Researcher: A loop phenylalanine stands out at this site on bacterial small ribosomal subunit protein bS16, the target of our nanobody.

The target sequence is: MSVKIRLRRISDTAKKRFNFRVVVIDERQPRDGRVIEEIGYYDPSKTPASLKIDKQKFEDWQKKGAVASQTLKSLIKKVK

The starting design is: EVQLVESGGGVVQPGGSLRLSCAASGFTFDIYEEYWYRQAAGIERELIATIELEGDIYYVDSVKGRFTISRDNSENTMYLQMNSLRAEDTGLYYCARLDMLLGAKTYWGQGTLVTVSS

This is the structural model for those sequences.
């Protein structure tokens, strides 16, 4: 199963927008059809940084074999 | 004492190549993005290449196919390979790192000068 849970930037990097979605994607699909579901968001510009993930959906996808990126795993441990 | 130090700039003829380095030290955070910017005289600093948070790479159209960004994590160093250089690429080149963990703070190097002239 090539399904991943990862961060996706939602704004133009050149405009210094720092907003991300937590997305479930199928990496076997063409780029336009990859995103299966958005399950959260991450805003590092807040103090403290704001991370919100739908825990039920996150766990359900992991039970189906989806793998969280190393960056997302690290972020979950560090943002409280 | 966080520090970014660029190197590798110089004078080169049109069509030539240069490889820029950005050595990072003193950083204790590991949730970040990295950038190359450039600034020509009289123009605002412009973003040209990014290694995004999840490792995806972005280039502006003016450098696509000519410039390649990369990173050597064992040396904590980012690179910009610049091929097929043009006069319009002349400018001061900066690397930058954005701390994404606490407050989204950007750190800048001092820049390295690239001059493309015949």
């Amino acid at each position: 199963m090539s399904v991943k849970i990862r961060l996706r930037r939602i704004s133009d990097t050149a405009k210094k927008r720092f907003n991300f979605r937590v997305v479930v994607i199928d990496e076997r699909q063409p780029r336009d059809g990859r995103v299966i579901e958005e399950i959260g968001y991450y805003d590092p510009s807040k103090t403290p940084a704001s991370l919100k993930i739908d825990k039920q959906k996150f766990e359900d996808w992991q039970k189906k074999g989806a793998v969280a990126s190393q960056t997302l795993k690290s972020l979950i441990k560090k943002v409280k | 004492e966080v520090q970014l130090v660029e190197s590798g700039g110089g004078v080169v003829q049109p069509g030539g190549s240069l490889r820029l380095s950005c050595a990072a030290s003193g950083f204790t955070f590991d949730i970040y993005e990295e950038y190359w910017y450039r600034q020509a005289a009289g123009i605002e600093r412009e973003l040209i290449a990014t290694i995004e948070l999840e490792g995806d790479i972005y280039y502006v159209d003016s450098v696509k196919g000519r410039f390649t960004i990369s990173r050597d994590n064992s040396e904590n160093t980012m690179y910009l390979q610049m091929n097929s250089l043009r006069a319009e690429d002349t400018g001061l080149y900066y690397c930058a790192r954005l701390d994404m963990l606490l407050g989204a703070k950007t750190y800048w190097g001092q820049g390295t000068l690239v001059t493309v002239s015949s």

Modeller: All structures and binding effects here are computed, not measured. Numbering runs sequentially along each chain, without an antibody scheme.

Researcher: What does E54->I do in the binder's CDR2?

Modeller: It is predicted to weaken binding greatly. E54 lies against target R6, L7 and T71 and hydrogen-bonds to S69 and the L7 backbone. Isoleucine's side chain cannot make those bonds, a plausible cause, though the variant has no reliable pose.

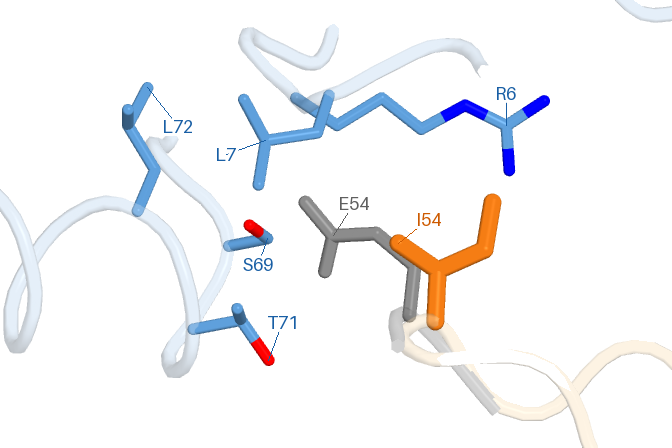
E54->I near target R6, L7 and S69, with the old side chain gray, the new one orange and target residues blue. These views use one predicted model apiece and draw its polar contacts as dashes; the text counts only contacts that most of the models share.

Researcher: And E54->D with M100->I in CDR3?

Modeller: The calculation disfavors the pair. Aspartate keeps the charge with less reach, while branched isoleucine replaces a flexible methionine touching target F20 and P44. The pose is uncertain, and neither edit can be singled out.

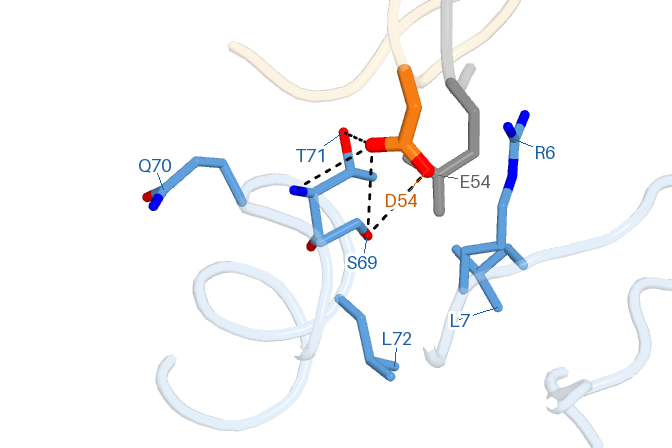
E54->D near target R6, L7, S69 and T71.

Researcher: What about A104->L in CDR3?

Modeller: This is expected to be a stronger binder and becomes the working design. Alanine touches target F18 and S45 and makes a backbone hydrogen bond with P44. Leucine gives up that bond but rests against all three loop residues, so broader nonpolar contact probably helps. Elsewhere, binder D30 gains a hydrogen bond to target S74, and binder M100 leaves P44.

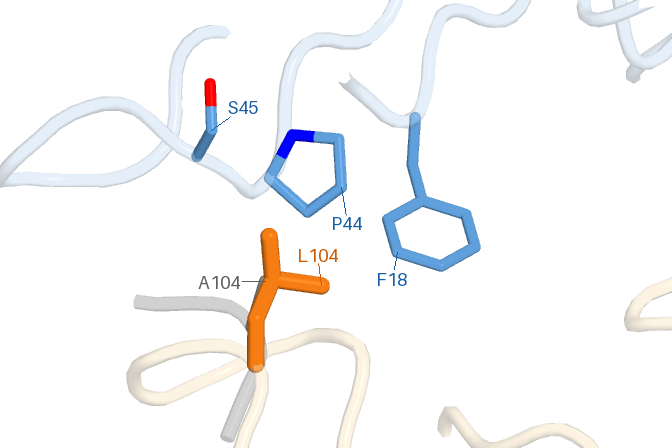
A104->L beside target F18, P44 and S45.

Researcher: How about I57->L in CDR2 with L102->H in CDR3?

Modeller: The calculation favors this step, and both edits are kept. Neither position touches the target steadily, before or after. Binder M100 regains target P44, but the contacts offer no clear explanation.

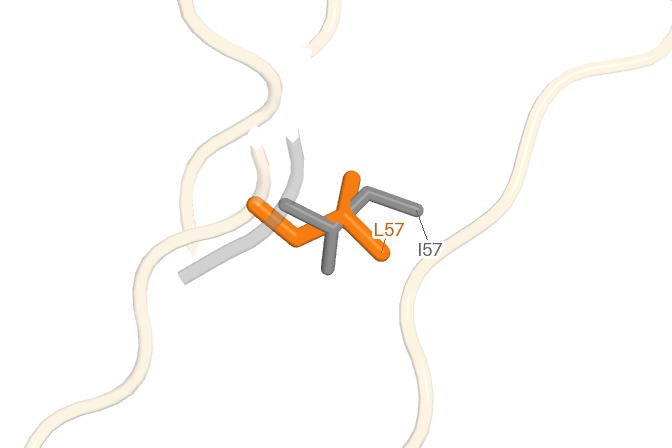
I57->L, with no target residue close enough to draw.

Researcher: What follows from L53->T in CDR2?

Modeller: Binding is predicted to weaken. Leucine nestles against target L7 and F20 on the strands and T71 on a helix. Threonine keeps F20 and T71 but loses L7, suggesting it is too small or polar for this patch.

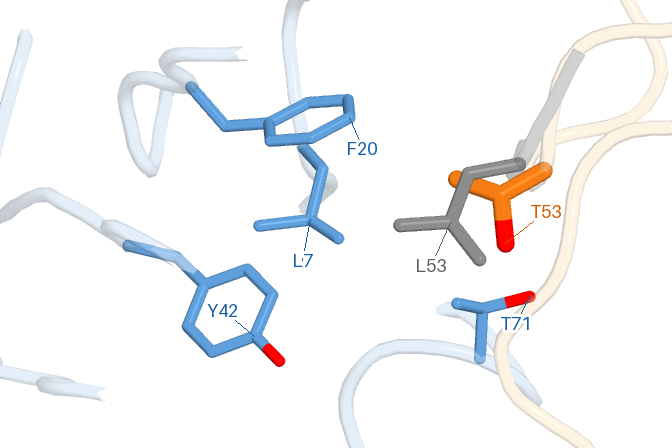
L53->T among target L7, F20, Y42 and T71.

Researcher: And T50->S with D56->G, both in CDR2?

Modeller: A weaker binder is expected. Serine loses threonine's contact with target T13, and glycine removes the salt bridge to target R6. Either loss could matter.

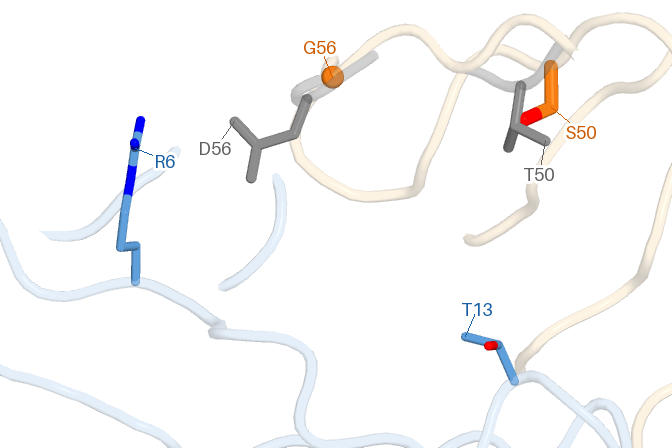
D56->G and T50->S with target R6 and T13.

Researcher: Suppose D56->N comes with L104->D?

Modeller: That is strongly disfavored by the calculation. Neutral asparagine loses the salt bridge to target R6. Aspartate at 104 keeps target P44 and S45 but loses F18, whose aromatic ring is probably a poor partner for a carboxylate.

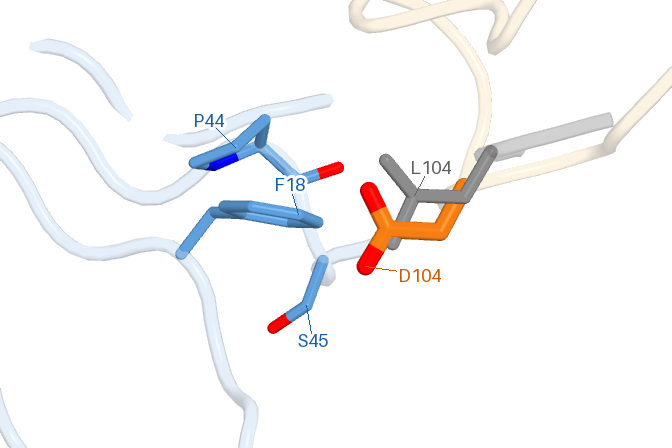
L104->D beside target F18, P44 and S45.

Researcher: What about E54->R with L104->D?

Modeller: Much weaker binding is predicted. No dependable pose emerges, but reversing the charge at 54 could repel target R6, while 104 again loses its nonpolar side chain.

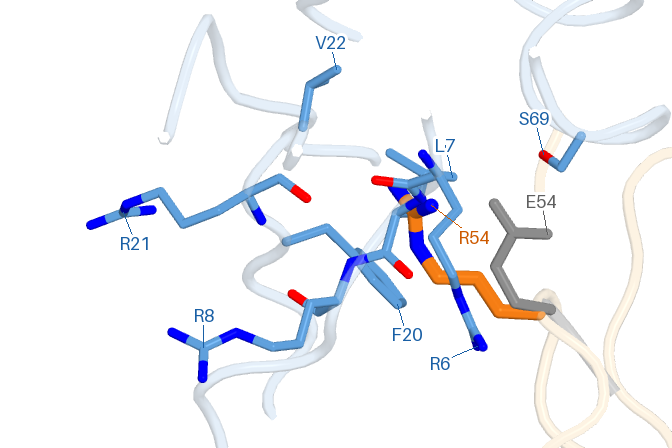
E54->R laid onto the earlier design's pose, near target R6, L7 and S69.

Researcher: And E54->R with its CDR2 neighbor E52->L?

Modeller: The calculation heavily disfavors this too. Leucine cannot reproduce glutamate's side-chain bonding, which may cost E52's hydrogen bond to target T13, and the charge reversal remains. The new contacts are uncertain.

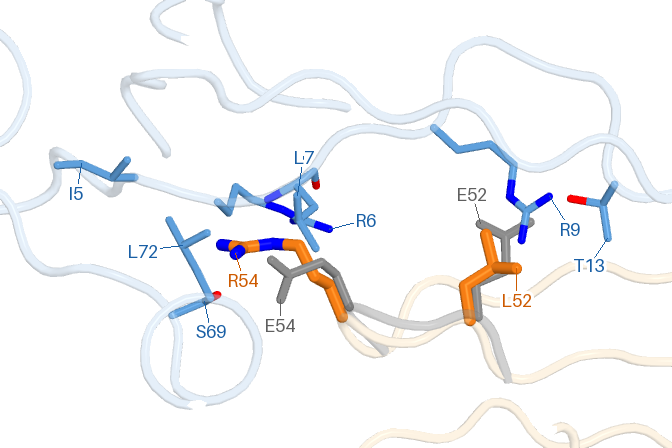
E54->R and E52->L laid onto the earlier design's pose, near target R6, R9 and T13.

Researcher: How do E52->D, E54->D, M100->I and L104->G fare together?

Modeller: They are predicted to weaken binding sharply. D52 loses the bond to target T13. D54 forms a salt bridge with target R6 and bonds to S69 and T71, but no longer reaches L7. I100 trades packing against target F18 and P44 for Y42, and G104 only grazes P44. New hydrogen bonds elsewhere apparently cannot compensate.

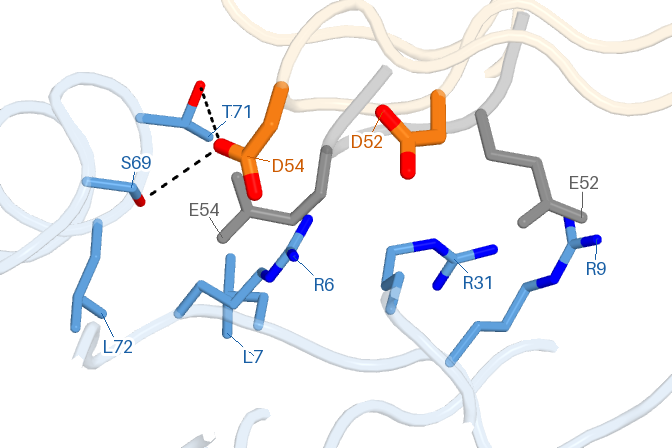
E54->D and E52->D near target R6, L7, R9 and S69.

Researcher: What about two glutamines, E54->Q and M100->Q?

Modeller: The result is expected to be a far weaker binder. Glutamine keeps E54's length without its charge, and puts a polar amide where methionine meets target F18, F20 and P44. Both could hurt, but there is no trustworthy pose to check.

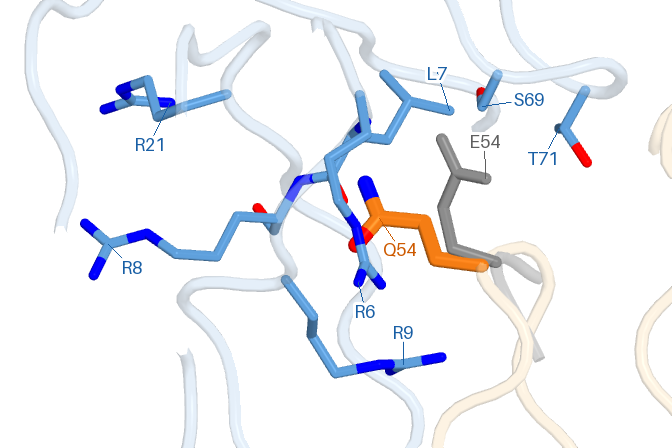
E54->Q laid onto the earlier design's pose, near target R6, L7 and S69.

Researcher: And D30->I in CDR1 with L53->T?

Modeller: This step is strongly disfavored by the calculation. Isoleucine still touches target S74 but loses the hydrogen bond to it and the salt bridge to K78. T53 packs only against target F20. The drop exceeds that for L53->T alone, suggesting that D30's polar grip on the helix matters.

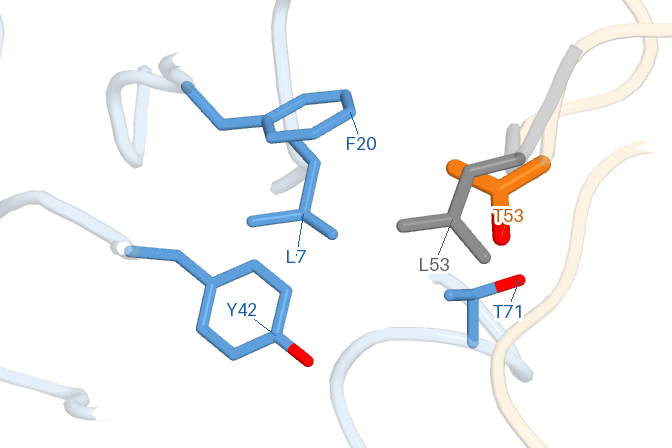
L53->T with target L7, F20, Y42 and T71.

Researcher: What happens with Y35->M in CDR1, plus E52->S, L53->P and E54->N?

Modeller: Predicted binding weakens greatly. Y35 only brushes target F18, whereas the other edits replace three consecutive contacting residues, and proline cannot donate a backbone hydrogen bond. Disruption of CDR2 is plausible, though the variant cannot be placed confidently.

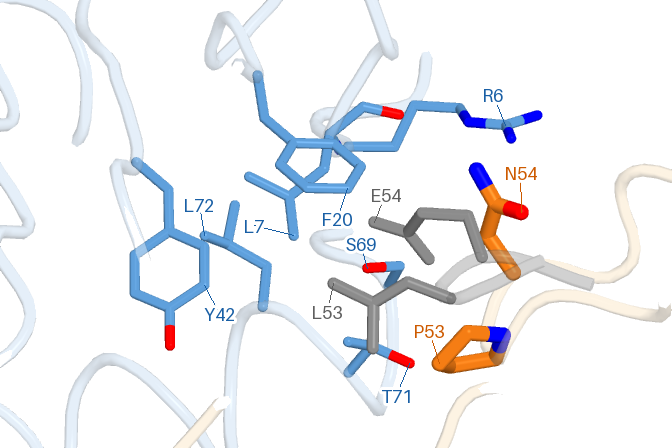
E54->N and L53->P laid onto the earlier design's pose, near target L7, F20 and T71.

Researcher: And D30->R, T50->Q, L53->Y and L104->I?

Modeller: A much weaker binder is expected. Arginine puts a positive charge where D30 pairs with target K78, which may cause repulsion. With four edits and an unresolved pose, the cause stays open.

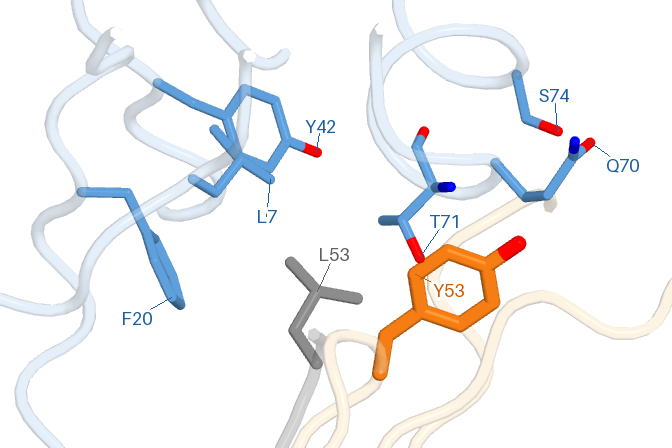
L53->Y laid onto the earlier design's pose, near target L7, F20, Y42 and T71.

Researcher: What about Y58->D in CDR2 with the reversion L104->A?

Modeller: The calculation disfavors it. Aspartate loses tyrosine's contact with target T13. Alanine recovers its backbone bond to target P44 but stops packing against it, and binder M100 loses target F18. Despite new CDR3 backbone bonds, this fits the earlier preference for leucine.

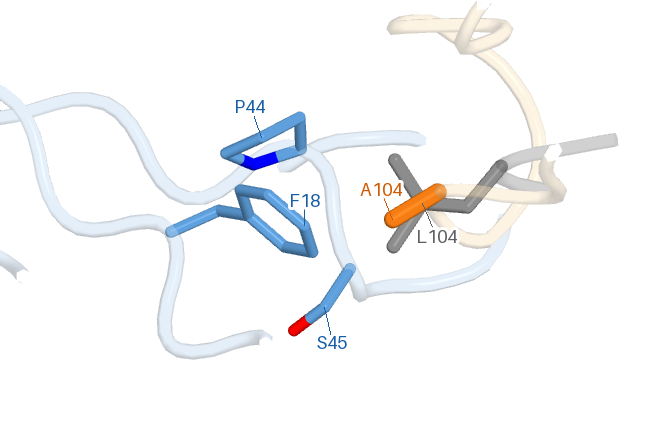
L104->A beside target F18, P44 and S45.

Researcher: How does an aromatic set fare: E52->Y, L53->Y, Y58->F and L104->F?

Modeller: It is predicted to weaken binding severely. Three positions gain bulky rings, which might crowd the target around T13, F20 and F18, but without a reliable pose the contacts cannot explain it.

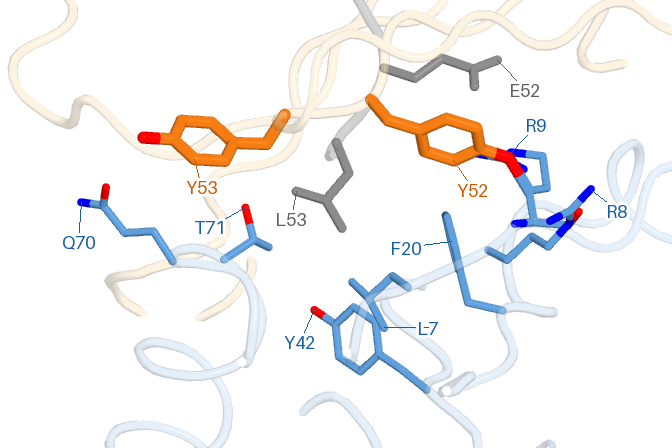
L53->Y and E52->Y near target L7, R9, F20 and Y42.

Researcher: And T50->L, L53->F and Y58->N, with L98->I in CDR3?

Modeller: These are predicted to strengthen binding, and all four enter the working design. F53 keeps leucine's contacts with target L7, F20 and T71 and adds Y42. I98 still meets target F18. Positions 50 and 58 both leave target T13, with L50 just grazing R9. Fuller packing of the aromatic patch is a reasonable explanation, but no variant isolates L53->F.

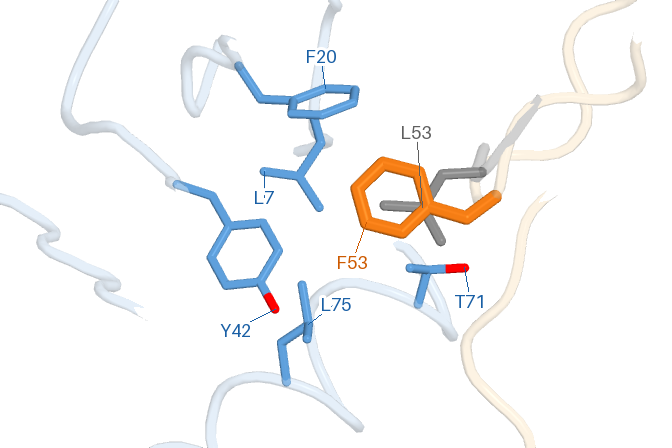
L53->F among target L7, F20, Y42, T71 and L75.

Researcher: Which design comes out best overall?

Modeller: That one, carrying T50->L, L53->F, I57->L, Y58->N, L98->I, L102->H and A104->L. It is expected to be a far stronger binder than the start, with moderate confidence in its modelled interface.

Its sequence is: EVQLVESGGGVVQPGGSLRLSCAASGFTFDIYEEYWYRQAAGIERELIALIEFEGDLNYVDSVKGRFTISRDNSENTMYLQMNSLRAEDTGLYYCARIDMLHGLKTYWGQGTLVTVSS

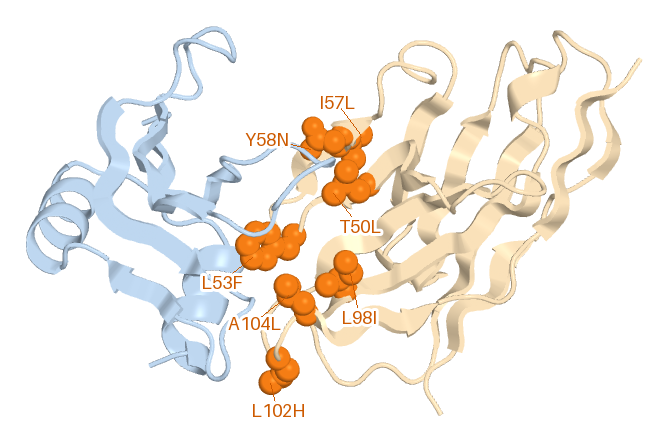
The final complex, with the target pale blue, the binder pale orange and side chains that differ from the start as orange spheres.

Researcher: So what does this target want from a binder?

Modeller: The predictions favor nonpolar packing flanked by acidic residues. Binder E54 reaches target S69 and the L7 backbone, and every variant replacing it is disfavored, although only isoleucine appears alone. Binder D30 pairs with target K78, D56 with target R6, and E33 and E52 with target R9.

For packing, they favor leucine or phenylalanine at binder 53 against target L7 and F20, with M100, L104 and leucine or isoleucine at 98 gathered around target F18. They argue against removing or reversing the acidic charges, and against small or polar side chains at 53 and 104. Bulk alone is no guide, since the combinations carrying tyrosine at 53 or phenylalanine at 104 are also disfavored.